# Designing a minibinder for a RimJ/RimL family acetyltransferase

The target is a RimJ/RimL family N-acetyltransferase from Zhihengliuella, possibly just one domain of the protein. Nothing here rests on binding measurements: every structure and effect is predicted.

Target sequence: MSVHVREFSREDAQFLGHLARDPRVVRFVGDGSVWSDAYIAERTAQALAPDAWGELGSARWVTIRCDDVESESDDHRIGLALAMFKDLGGDIGPCTEVGYWLDPEFWGCGLAKPMVAAVVAWVEAGMAGKESTKLVARIAPENAASAATVLKLGFERAGVSDGMDVFTRLV

Starting binder, 77 residues: MKFTLEEIWEVVKPQINEKRYEEVREEMEELIKEVKGEEGKVSEEELEKYRPNKKGKKLQAFDVLEEGLDILEYKNQ

The two are predicted to dock like this:
């Protein structure tokens, strides 16, 4: 498969900041503002200290790579993803929430769906043998592109949380 | 459901880097013409019959068109 993940490492630190400072990337994240330097540093530190799978509050980060893109350094990096194990309460309960960003350089290349598929596969592999592997994506109502993508990848609509549409993918 | 190039373009445009608008739209139009000729509307089912088996501009255009059709189907449910 030409789109795959690689665990976040120190070499990826500036890439996270690059994406988080792009208003197009963060448009549907939080209040839509680019991330402050302090917040980028906090999330980078989190990314460099991956937690064990399935622990409440755990967080793990990967870069998304594509073998078919041009790269002088052979890094093939096109995006970034995060998985957090949390309890959203109500009908959702314990779950792994995923988020993903595609670098704007690679928009319009047909990479969004393969990227999300690689994220799903990553979480499923990491949670293999654990009791719960409910995947959740919380998507801004205005973000129809992301909603359409996850629906095509087997997620289903499961309500609203904090003003975000909730999509789940069960075992 | 069937949609025109313009309808598809308007929903995928925010997902395309502005420097690539002209290139991507042209490639989408060429593929739609291959699928439907001068007819103006395409469905995902019709498009699927033309899925390229090799990587390149045609596969990129196919994937962008598919993404747009997915968005339009979602919005029209």

The binder's Q15, I16, N17 and R20 meet the target loop spanning P104 to G110. Its fourth helix runs from that loop to the target helix bearing A144, A145, A147 and L151, while acidic side chains pair with target K113 and K152.

Each design mutates the reference, meaning the best binder so far, initially the starting sequence.

## N17I

Binder N17, in a loop, hydrogen-bonds to the backbone of target P104. Is N17I predicted to engage the target more strongly?

Result: No, far less strongly, and the reference stands. No reliable binding pose emerges. Isoleucine's side chain cannot donate a hydrogen bond, so the loop probably loses an anchor.

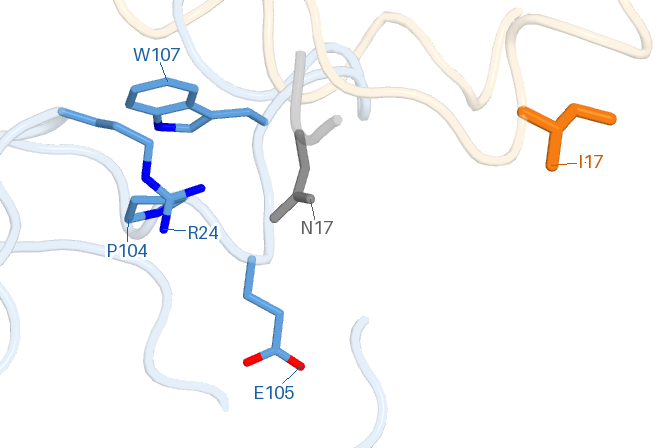
N17I overlaid on the reference pose near target R24, P104, E105 and W107, with the old side chain gray, the new one orange and the target blue. Throughout, dashed lines are the polar contacts of just the one model drawn; the text counts only contacts that most of the models share.

## K19E and E27F

Binder K19 and E27, in the second helix, have no lasting target contacts. Would this variant be expected to lose its grip?

Result: No, its predicted grip tightens, and it becomes the reference. Neither new residue contacts the target steadily, so contacts at these positions do not explain the gain.

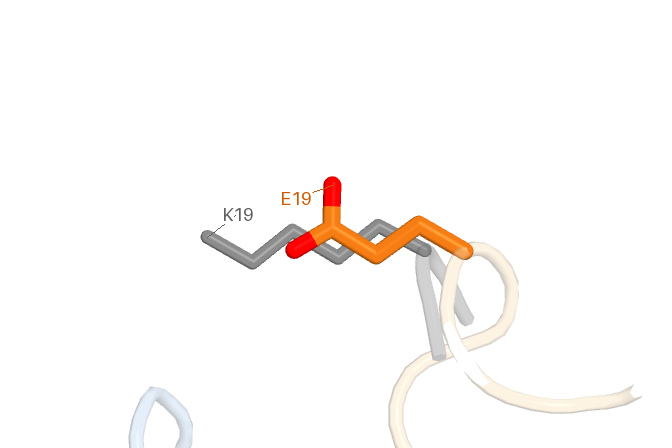
K19E, with no target residue near enough to draw.

## K55E and E67R

Binder loop residue K55 forms a salt bridge with target D68, while E67, in the fourth helix, grazes target A145. If we reverse both charges, do we lose predicted affinity?

Result: Yes, it falls sharply, and we discard the pair. The binder's placement becomes uncertain. Glutamate may repel target D68, or arginine may sit poorly near the target's lysines.

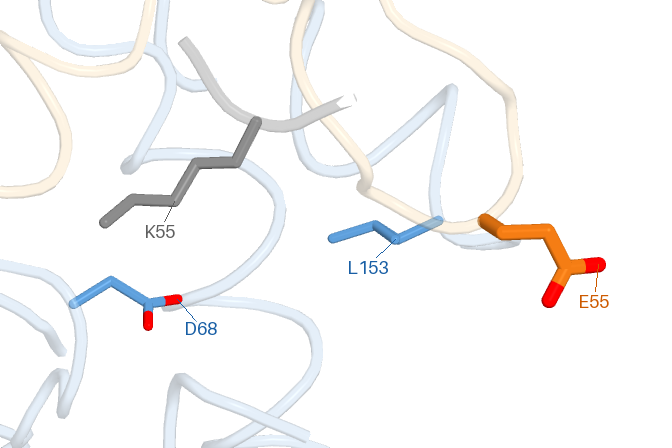
K55E overlaid on the reference pose, beside target D68 and L153.

## E44W and V64Q

Binder E44, in the third helix, pairs with target K152, and V64, in the fourth, rests against target G108. Does this variant outperform the reference in predicted binding?

Result: No, it underperforms and is dropped. Q64 still meets target G108, but W44 finds no steady partner, and binder K55 stops packing against target D68. The missing salt bridge at position 44 is one plausible cost.

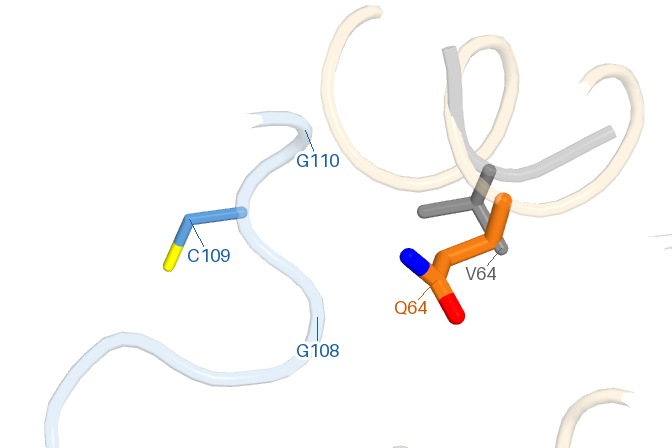
V64Q beside target G108, C109 and G110.

## Q60N and E66V

In the binder's fourth helix, Q60 lies against target C109 and E66 pairs with target K113. Are Q60N and E66V expected to strengthen engagement?

Result: No, predicted binding is much weaker, so neither is kept. No convincing pose forms. Asparagine may be too short to reach target C109, and both replacements suit helices less well.

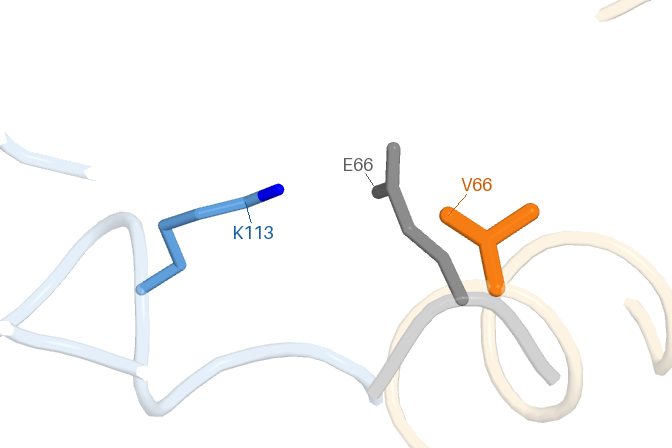
E66V overlaid on the reference pose, near target K113.

## E44Q and Y74K

Binder E44 bridges to target K152. Binder Y74, in the fourth helix, lies against target A144, A147, L151 and R157, also hydrogen-bonding to that arginine. Would these mutations loosen the modelled grip?

Result: Yes, greatly, and the reference stays. The complex has no dependable pose. Lysine would put a positive charge on a largely nonpolar patch beside an arginine, though E44Q may also contribute.

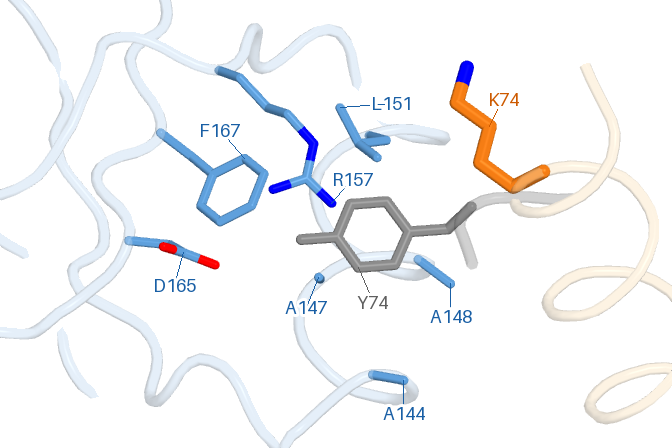
Y74K among target A144, A147, A148, L151, R157, D165 and F167.

## I16V, V24P and Q60E

Binder I16 brushes target W107 and G108, V24 in the second helix grazes target G108, and Q60 meets target C109. Do these three mutations cost predicted affinity?

Result: Yes, a great deal, and all are rejected. V16 keeps its light contacts, but P24 and E60 have no steady ones. Binder R20 gains packing against target C109, yet it and binder Q15 lose their hydrogen bonds to target G108, and Q15 leaves target A145. Proline may distort the helix that positions R20, although its effect is not isolated.

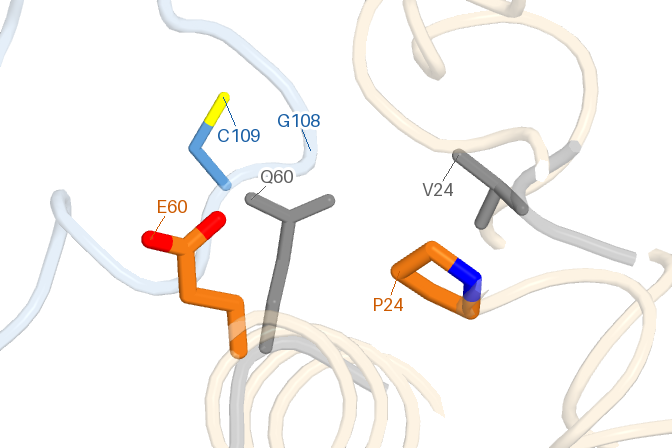
Q60E and V24P near target G108 and C109.

## E44R, E66G and Y74T

Binder E44 and E66 pair with target K152 and K113 respectively, while Y74 covers the patch around target A147. Is this variant predicted to outperform the reference?

Result: No, it falls far behind and is discarded. Its pose is unresolved. Arginine could repel target K152, glycine could destabilize the helix, and threonine would cover less of the patch.

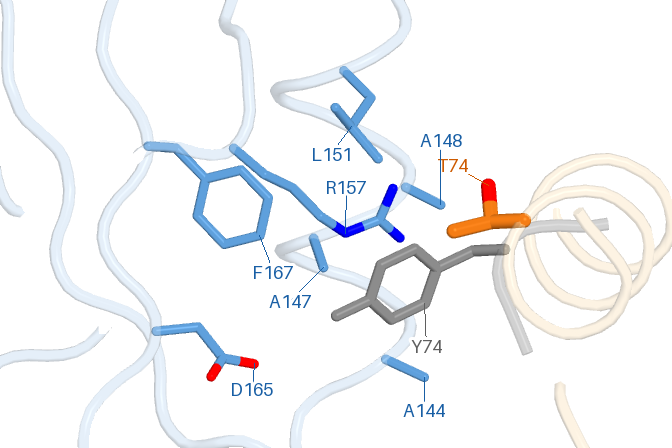
Y74T among target A144, A147, A148, L151, R157, D165 and F167.

## P14W and Y74F

Binder loop residue P14 just brushes target W107, and Y74 both packs and hydrogen-bonds at target R157. Will these mutations strengthen the modelled interaction?

Result: No, it weakens severely, leaving the reference unchanged. No trustworthy pose appears. Phenylalanine keeps the ring but lacks the hydroxyl, which may matter. Equally, replacing rigid proline with bulky tryptophan could upset the loop.

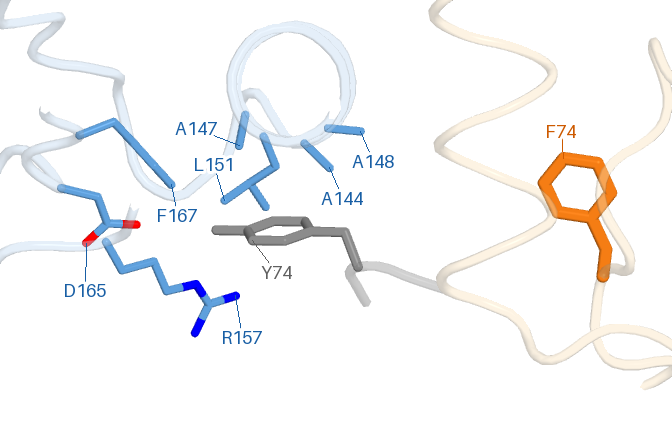
Y74F overlaid on the reference pose, among target A144, A147, A148, L151, R157, D165 and F167.

## Q15L, D70E and Y74L

Binder Q15 shares a backbone hydrogen bond with target G108 and touches target A145. On the fourth helix, D70 pairs with target K152 and Y74 covers the nonpolar patch. Would this variant's predicted grip slip?

Result: Yes, considerably, and we set it aside. The binder has no settled placement. Leucine may be a poor substitute for the flat ring, or the longer glutamate may misplace its charge; Q15L cannot be excluded either.

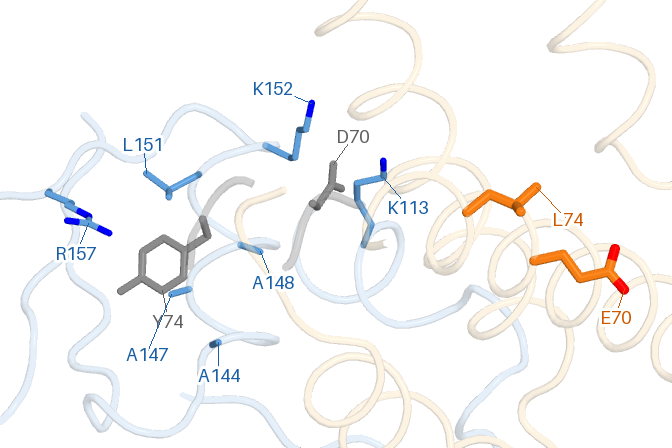
Y74L and D70E overlaid on the reference pose, near target K113, A144, A147, A148, L151, K152 and R157.

## N17H and D63E

Binder N17 hydrogen-bonds to target P104, and D63, in the fourth helix, sits against target G110. If we enlarge both, do we lose computed affinity?

Result: Yes, it falls, so the reference stays. E63 retains its contact, but H17 only skims target R24 and P104, and binder Q15 leaves target A145. As with isoleucine, losing asparagine's hydrogen bond is a likely cause.

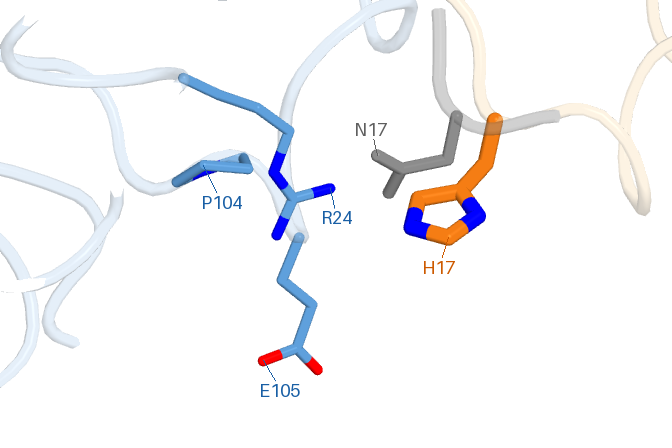
N17H near target R24, P104 and E105.

## E66Q

Binder E66 forms a salt bridge with target K113. Does E66Q outperform the reference in predicted binding?

Result: Yes, it outperforms and becomes the new reference. Q66 has no steady target contact, so the bridge is dispensable and contacts do not explain the gain. Glutamine may ease repulsion among the binder's nearby acids while remaining helix-friendly, unlike valine or glycine.

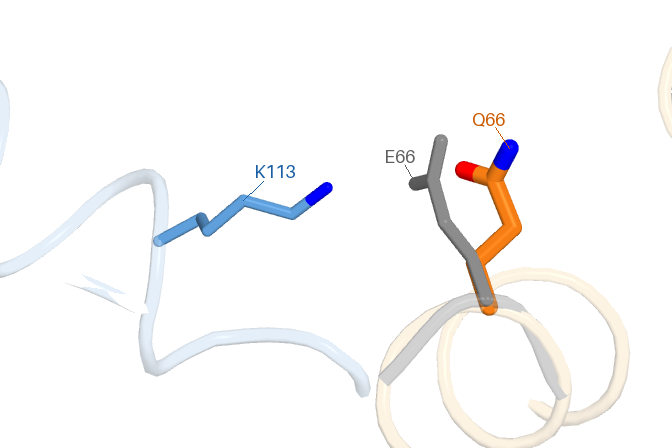
E66Q near target K113.

## E67D and E73M

In the binder's fourth helix, E67 now grazes target A112 and E73 pairs with target K152. Are E67D and E73M predicted to engage the target more strongly?

Result: No, less strongly, and both are dropped. D67 gains a salt bridge with target K113, while M73 has no lasting partner. The new bridge perhaps fails to repay the lost one, or aspartate may weaken the helix.

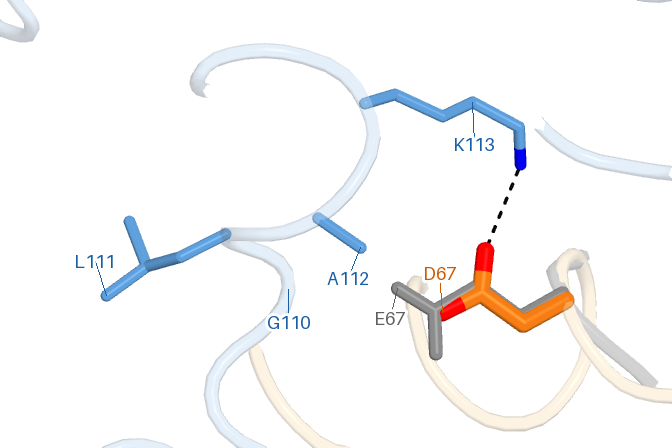
E67D beside target G110, L111, A112 and K113.

## R20F and Y74W

Binder R20 hydrogen-bonds to the backbone of target W107 and G108. Binder Y74 lies against target A144, A147 and L151, now without the R157 contact. Would this variant be expected to lose its grip?

Result: Yes, by a wide margin, and it is rejected. No credible pose remains. Phenylalanine cannot supply arginine's hydrogen bonds, and tryptophan may not fit the tyrosine's place.

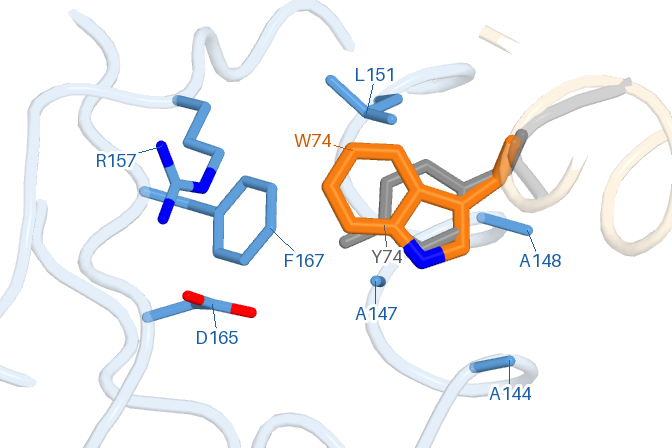
Y74W among target A144, A147, A148, L151, R157, D165 and F167.

## I71F

Binder I71, in the fourth helix, nestles against target A144 and A145. If we make I71F, do we lose predicted affinity?

Result: Yes, it drops steeply, and isoleucine stays. The pose becomes uncertain. Small alanines let helices approach closely, probably leaving too little room for a phenyl ring.

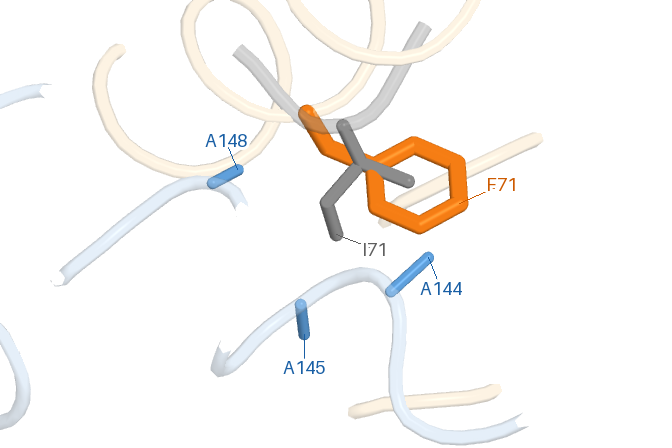
I71F beside target A144, A145 and A148.

## V12I, E19K and K54L

Binder V12 in the first helix, E19 in the second and K54 in a loop all lack steady target contacts. Does this variant, which restores the original lysine at 19, outperform the reference in predicted binding?

Result: Yes, it outperforms, and all three mutations are kept. K19 forms a salt bridge with target E105, while I12 and L54 have no steady partners. Binder R20 gains packing against target C109 and binder Y74 against target A148, although binder K55 loses target D68. The new contacts plausibly help, but no single mutation can take the credit.

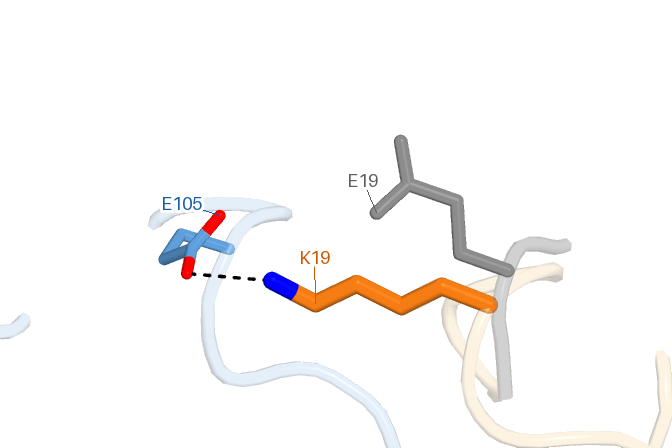
E19K beside target E105.

## What this target wants

The best design carries V12I, E27F, K54L and E66Q. Its interface is confidently modelled, and its predicted binding is far better than the starting design's.

Final binder: MKFTLEEIWEVIKPQINEKRYEEVREFMEELIKEVKGEEGKVSEEELEKYRPNLKGKKLQAFDVLQEGLDILEYKNQ

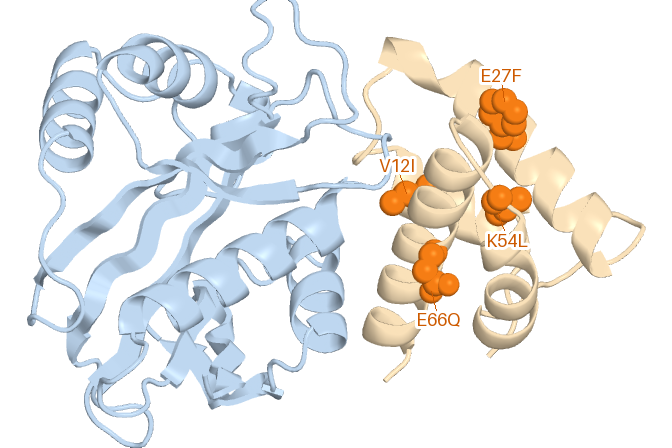
The final complex, with the target pale blue, the binder pale orange and side chains that differ from the start as orange spheres.

At the target's P104 to G110 loop, the predictions favor hydrogen bonds to the backbone, supplied by binder N17, R20 and the backbone of Q15. Binder K19 complements target E105, while Q60, D63 and V64 lie along the loop.

Against the alanine-rich target helix, they favor isoleucine at binder position 71 and tyrosine at 74. Every design replacing that tyrosine fares much worse in prediction, though each also carries other mutations. Acids at binder positions 44, 70 and 73 suit target K152, but neutral glutamine is preferred to glutamate at 66.

The predictions argue against nonpolar replacements at binder positions 17 and 20, an aromatic ring at 71 and, more tentatively, proline or glycine within helices and like charges facing across the interface.